# Two helices against a glutaredoxin

The target is a glutaredoxin from Gammaproteobacteria: MSTEETIKKQIADNRVLIYMKGTPDAPECGFSAKAVAALKSTGTDLAYVNVLQSPFIRERLPKISGWPTFPQLFVNGELIGGSDIVVDMVADGSLQPLLAQAAEA

The starting design is an 80-residue minibinder: PEEEEDEEELEMFRLQIRRIRRTGRRIVRRIIESSGDPEMARRIERKYEREAERLFREFYDYLYDRRRRRRRGVRRPRRR

This is the structural model for those sequences.
């Protein structure tokens, strides 16, 4: 299965998925740490891909998603954005409805 | 050759900016469909516009600093 097919399957199979540097319990970049902390505060179940252990995914994902940086959050198959977007949307409450819809689906 | 390389990078960066804005329009549509809250939709639209502007400024600063470092011989470590 190609890297692109792998990415598409990961995004399709996981309602809330973050591509990040490190893991949610051990982030390896400040941007990834901030995004995970915000997401944990919402209580959502969070799947992840550690791109430091998947260099083909790290290289390919920005070309597929159109988002140039890490982390990248996908909710119900759709790209939300990176660290600043996630943190801002958690802080003002706008992400939580989308997360709730993903939990129901 | 340097000007051609910079122009290629600028065109690729413009594509990235358009894709960020497209992501924003898609998310705004989702918010309108799910909540019908136009004020929230406007706040979200502005978040993606600010992100695009921030990345544009970071790219501009990168090119500007690279040109200055090449003239001065200073190394240019930058990473996200």
């Amino acid at each position: 299965m190609s890297t692109e097919e792998t990415i598409k399957k990961q995004i399709a199979d996981n309602r809330v998925l973050i591509y990040m540097k490190g893991t949610p319990d051990a982030p390896e970049c400040g941007f990834s740490a901030k995004a995970v902390a915000a997401l944990k505060s919402t209580g959502t179940d969070l799947a992840y891909v550690n791109v430091l252990q998947s260099p083909f995914i790290r290289e390919r994902l920005p070309k597929i998603s159109g988002w140039p940086t890490f982390p990248q959050l996908f909710v119900n198959g759709e790209l939300i954005g990176g660290s600043d977007i996630v943190v801002d949307m958690v802080a003002d409450g706008s992400l939580q409805p989308l997360l709730a819809q993903a939990a129901e689906a | 050759p340097e000007e051609e390389e910079d122009e290629e990078e600028l065109e690729m960066f413009r594509l990235q900016i358009r894709r960020i804005r497209r992501t924003g329009r898609r998310i705004v549509r989702r918010i309108i469909e799910s909540s019908g809250d136009p004020e929230m939709a406007r706040r979200i639209e502005r978040k993606y516009e600010r992100e695009a502007e921030r990345l544009f400024r970071e790219f501009y600063d990168y090119l500007y600093d690279r040109r200055r470092r090449r003239r001065r011989g200073v190394r240019r470590p930058r990473r996200r």

The site on the target spans a loop (G66, W67, P68), a strand (E78, L79, I80) and a helical surface where I85, M89 and L98 lie among the acidic D84, D88 and D92. The binder meets it with two helices and ends in an arginine-rich tail. All structures and effects described here come from computation, and none from experiment. Each variant mutates the binder and is compared with the working design, the best one so far.

## The strand and the W67 patch

I27→P + R30→K + E51→H is predicted to impair binding greatly. P27 still touches target I80, but proline lacks a backbone NH and may distort helix 1, where R26 loses its hydrogen bond to target L79. K30 gives up the salt bridge to target E78 and touches L98 instead. H51 keeps target W67 but loses I85.

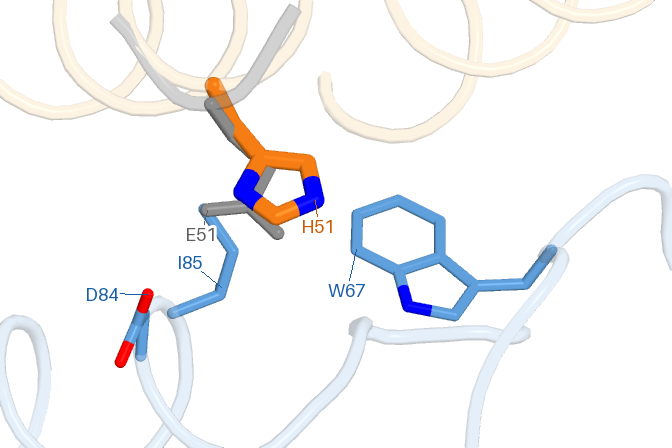
E51→H beside target W67, D84 and I85, with the old side chain gray, the new one orange and the target's residues blue. In every panel, a dashed line is a polar contact in that particular model; the description keeps to bonds found in a majority of the models.

M40→H + Y48→V + R80→N brings a large predicted loss, and the model cannot place the binder reliably. In the working design, Y48 on helix 2 rests against target W67 and I85 and hydrogen-bonds to the I80 backbone. Valine is short and has no hydroxyl, a plausible cause, although M40's contact with target S94 may also suffer.

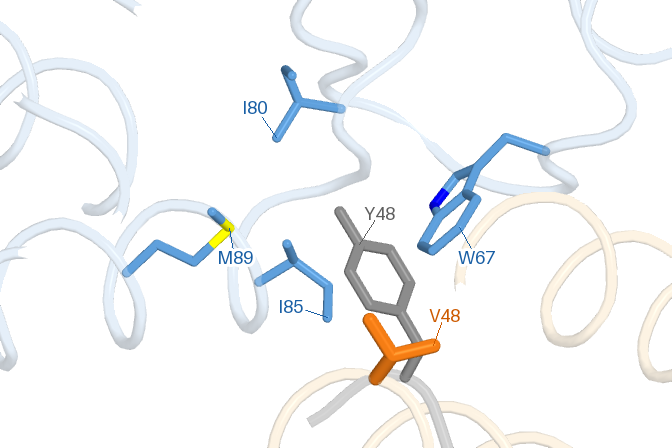
Y48→V overlaid on the working design's pose, with target W67, I80, I85 and M89.

With R26→V + Y48→M + E51→K, predicted affinity falls sharply, and again no dependable complex emerges. Valine cannot reproduce R26's salt bridge to target E78, nor methionine Y48's hydrogen bond. Lysine at 51 might suit the nearby target D84, but any benefit is hidden.

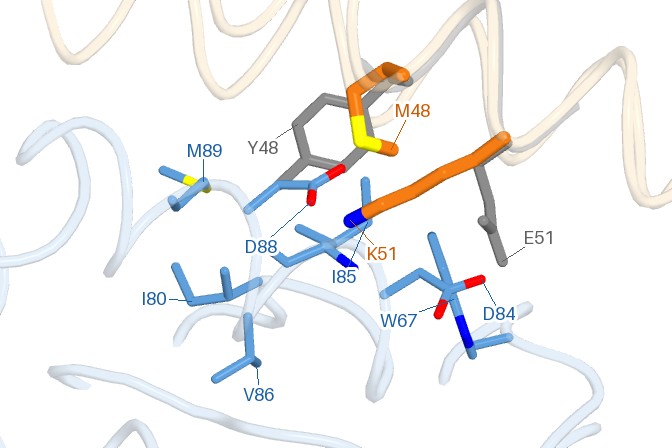
Y48→M and E51→K overlaid on the working design's pose, near target W67, I80, D84 and I85.

## Along helix 1 and beside S94

P1→S + I27→V + S34→A is predicted to improve binding and becomes the working design. Position 1 stays off the interface, and V27 keeps the contact with target I80. Where S34 only grazed target Q101, A34 settles against P97. That nonpolar contact and alanine's preference for helices may help, though no mutation is tested alone.

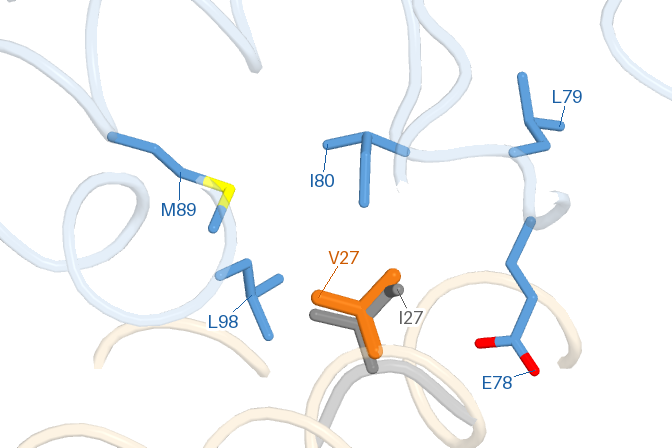
I27→V among target E78, L79, I80, M89 and L98.

Q16→H + R76→Y + R79→A is less likely to bind, by the model. H16 touches target P68 as glutamine did, and neither tail position holds a lasting contact before or after. Binder E51 even gains a contact with target I85, so the contacts leave this loss unexplained.

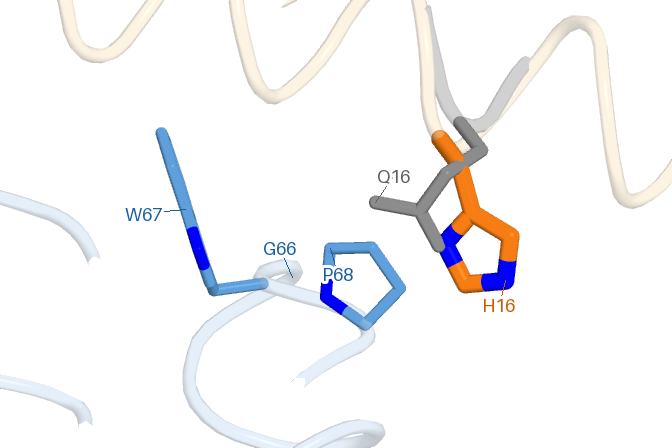
Q16→H next to target G66, W67 and P68.

M40→L + R79→A + R80→Q leaves predicted binding essentially unchanged, and the working design stays. Leucine, similar to methionine in size and hydrophobicity, takes over the contact with target S94. Both tail positions remain free of the target.

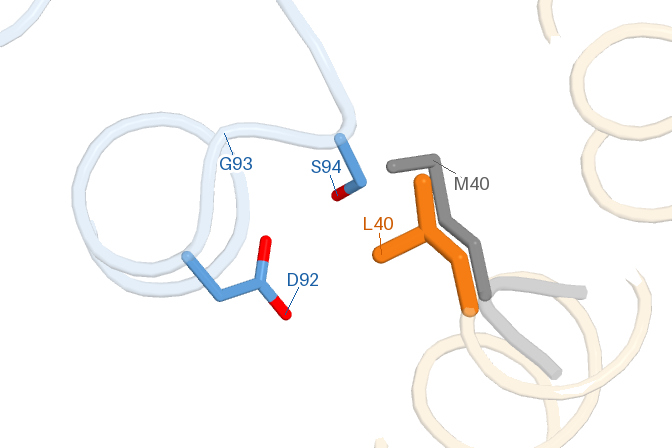
M40→L by target D92, G93 and S94.

Q16→L + I20→W + R30→Y is predicted to diminish binding severely, leaving no trustworthy pose. I20 fits against target W67 and P68, where tryptophan may be too bulky. Leucine also replaces Q16 beside target P68, and tyrosine cannot supply R30's salt bridge to target E78.

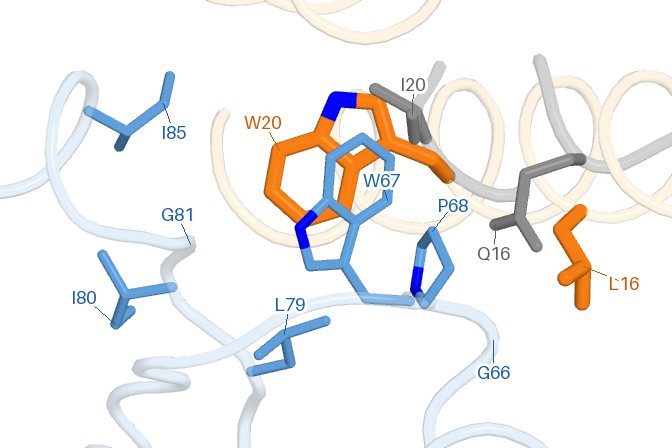
Q16→L and I20→W near target G66, W67, P68 and L79.

## The P97 edge and the acidic helix

I31→M + A34→R + L55→R gives a predicted gain and is carried forward as the working design. I31 touched only target L98, whereas the longer M31 also reaches S94 and P97. R34 exchanges alanine's contact with target P97 for a hydrogen bond to the A100 backbone. On helix 2, R55 lies against target P68, which leucine hardly reached. Longer side chains seem to extend the interface at both ends, though their shares cannot be separated.

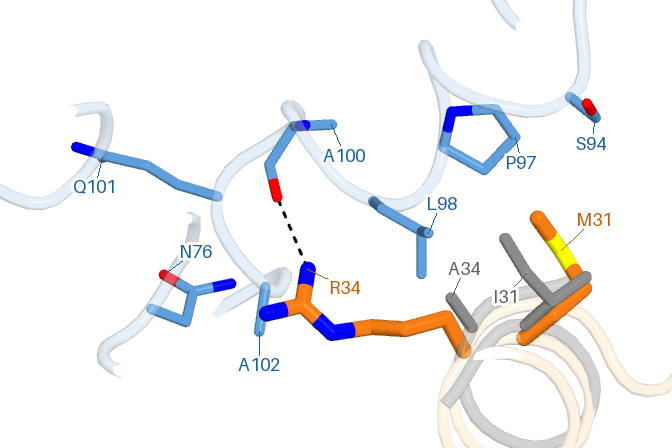
I31→M and A34→R with target S94, P97, L98, A100 and Q101.

Q16→H + K47→I + R78→F makes no appreciable difference to predicted affinity and is set aside. I47 loses lysine's salt bridge to target D92 and hydrogen bond to the D88 backbone, but adds a contact with I85. Binder R54 and R55 form new salt bridges to target D88 and D84, perhaps compensating, while T23 and V27 lose contacts. H16 stays on target P68, and F78 stays clear.

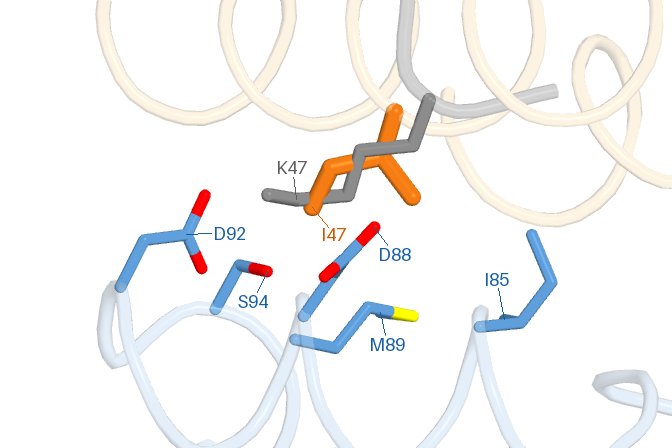
K47→I among target I85, D88, M89 and D92.

Q16→H + M31→V + R80→Q is about as likely to bind, by the model, so the working design stands. V31 keeps only target L98, but binder R34, S35 and M40 now touch P97, possibly covering for methionine. H16 retains target P68 while binder R55 loses it, and Q80 drops a faint contact with target K21.

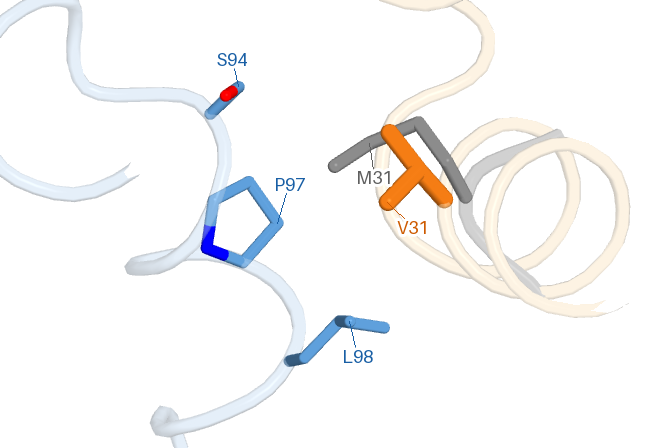
M31→V facing target S94, P97 and L98.

For Q16→V + T23→M + I44→Y, the predicted loss is large, and the binder's position becomes uncertain. T23 sits against target W67 and L79, and I44 against target M89 and S94. Larger side chains may crowd both spots, while valine, replacing Q16 beside target P68, is a poorer helix former.

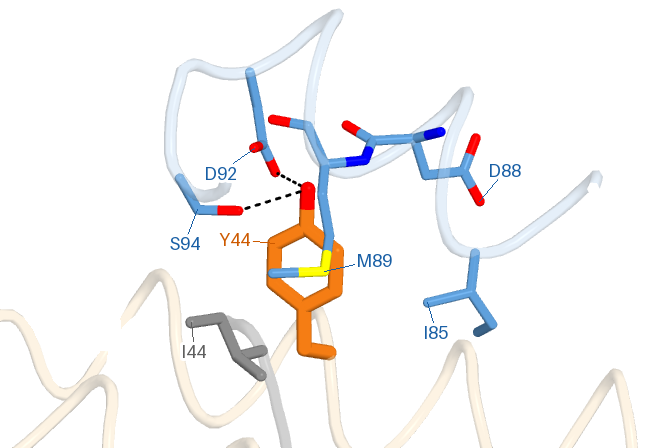
I44→Y near target I85, D88, M89, D92 and S94.

R19→F + R34→Q + K47→I is predicted to impair binding. F19 spreads from target G66 onto S65, W67 and L79, but Q34 trades the hydrogen bond to target A100 for a touch on Q101. Both binder salt bridges to target D92, from K47 and R43, disappear, as does V27's contact with target I80. K47→I appeared earlier without a net cost, so its partners or the combination probably matter: added packing need not replace polar contacts.

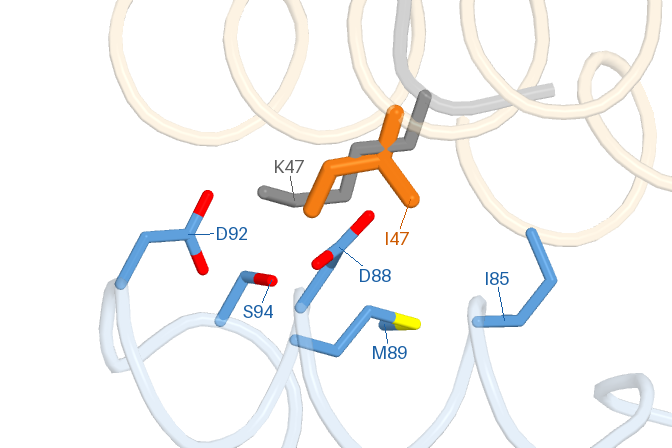
K47→I with target I85, D88, M89, D92 and S94.

## The center of the site and its flanks

V27→A + M40→H + Y48→N sends predicted affinity steeply down, with no credible docking arrangement. Alanine offers target I80 less surface, and histidine puts a polar ring by target S94. Asparagine can form hydrogen bonds, but probably lacks Y48's reach to the target I80 backbone and its broad face for W67.

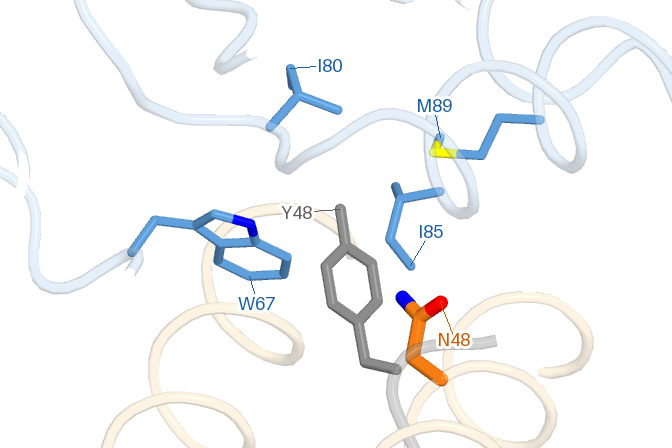
Y48→N overlaid on the working design's pose, with target W67, I80, I85 and M89.

R19→N + R43→E + Y48→L also yields a large predicted loss and an unresolved pose. Glutamate replaces R43's attraction to target D92 with likely repulsion. Leucine keeps position 48 hydrophobic but offers no ring or hydroxyl, and asparagine shortens the side chain that met target G66.

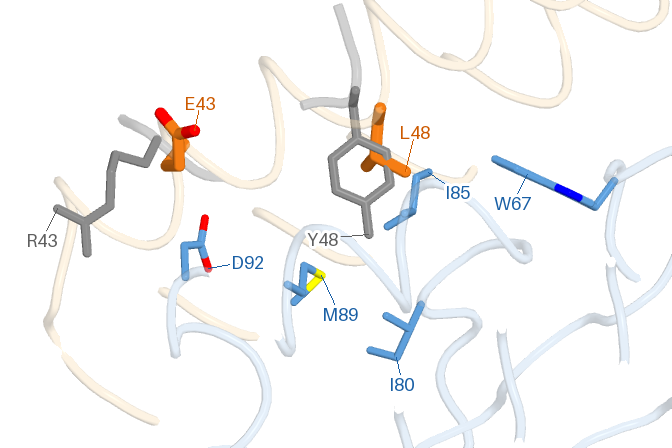
R43→E and Y48→L near target W67, I80, I85, M89 and D92.

R19→H + V27→I + Y48→F is far less likely to bind, by the model. H19 still meets target G66, and I27, the starting residue, still meets target I80. F48 preserves the packing on target W67 and I85, losing only the hydrogen bond to the I80 backbone. This points to the tyrosine hydroxyl, although the other mutations may contribute.

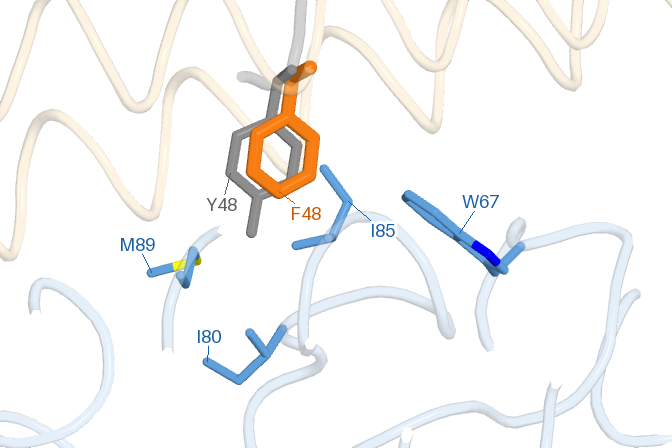
Y48→F among target W67, I80, I85 and M89.

R19→H + R30→D + I44→T is predicted to diminish binding. H19 remains on target G66, but D30 loses the salt bridge to target E78, which now likely repels it. T44 keeps target M89 and loses S94. Binder V27 and M31 also let go of target I80, P97 and L98, suggesting that helix 1 loosens.

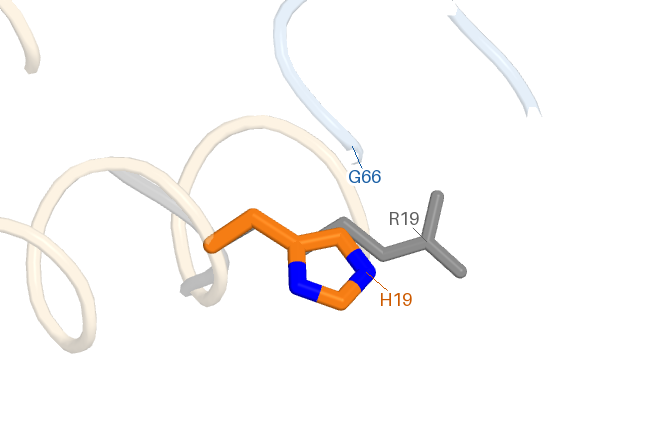
R19→H beside target G66.

With T23→A + E51→A + R80→Q, the model predicts a large drop in affinity. A23 loses target L79 and A51 loses target W67. Their neighbors suffer too: binder R26 loses its hydrogen bond to target L79, and Y48 its packing on target W67. R80→Q was tolerated in earlier variants, so the alanines are the likelier cause. Removing the charge near target D84 does not appear to repay the lost packing.

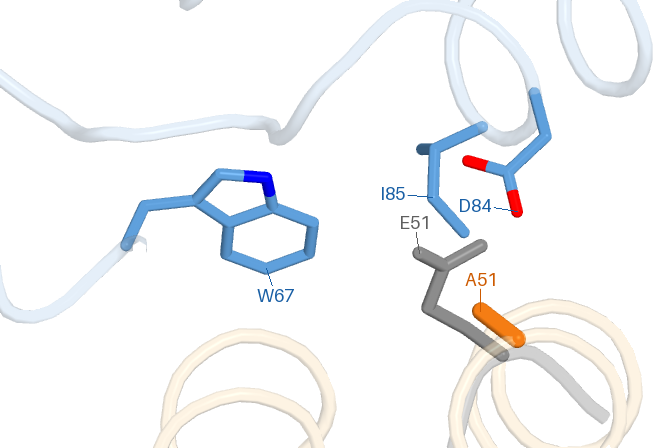
E51→A with target W67, D84 and I85.

## What this target wants

The best design overall carries P1→S + I27→V + I31→M + S34→R + L55→R and is predicted to bind better than the starting design: SEEEEDEEELEMFRLQIRRIRRTGRRVVRRMIERSGDPEMARRIERKYEREAERRFREFYDYLYDRRRRRRRGVRRPRRR

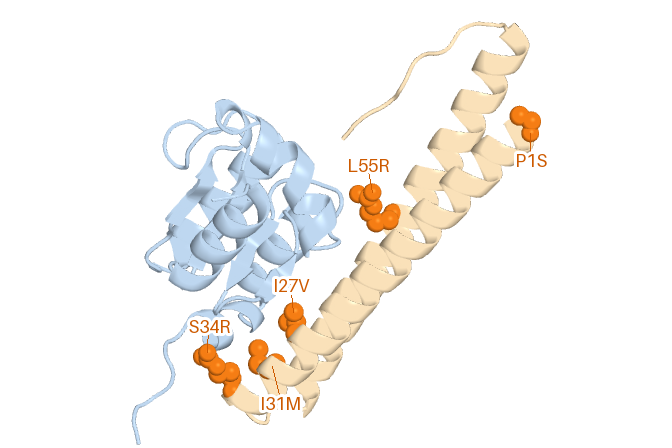
The whole final complex, with the target pale blue, the binder pale orange and side chains that differ from the start as orange spheres.

Because mutations always come in groups, the preferences at each position are inferences. Most consistently, the predictions favor tyrosine at binder position 48, with its ring against target W67 and I85 and its hydroxyl bonded to the I80 backbone. Every variant that replaces it suffers a large predicted loss. Around it, they favor the compact binder side chains I20, T23, V27 and I44, and keeping E51 against target W67 despite the nearby acid.

At the rim, they favor positive binder residues facing the target's acids: R30 for E78, R43 for D92 and R54 for D84, with K47 more negotiable. Long side chains at binder positions 31, 34 and 55 may extend the contact, while the tail makes little.

The predictions argue against proline within helix 1, bulky aromatics at binder positions 20 and 44, acids at 30 and 43, and trimming 23 and 51 to alanine.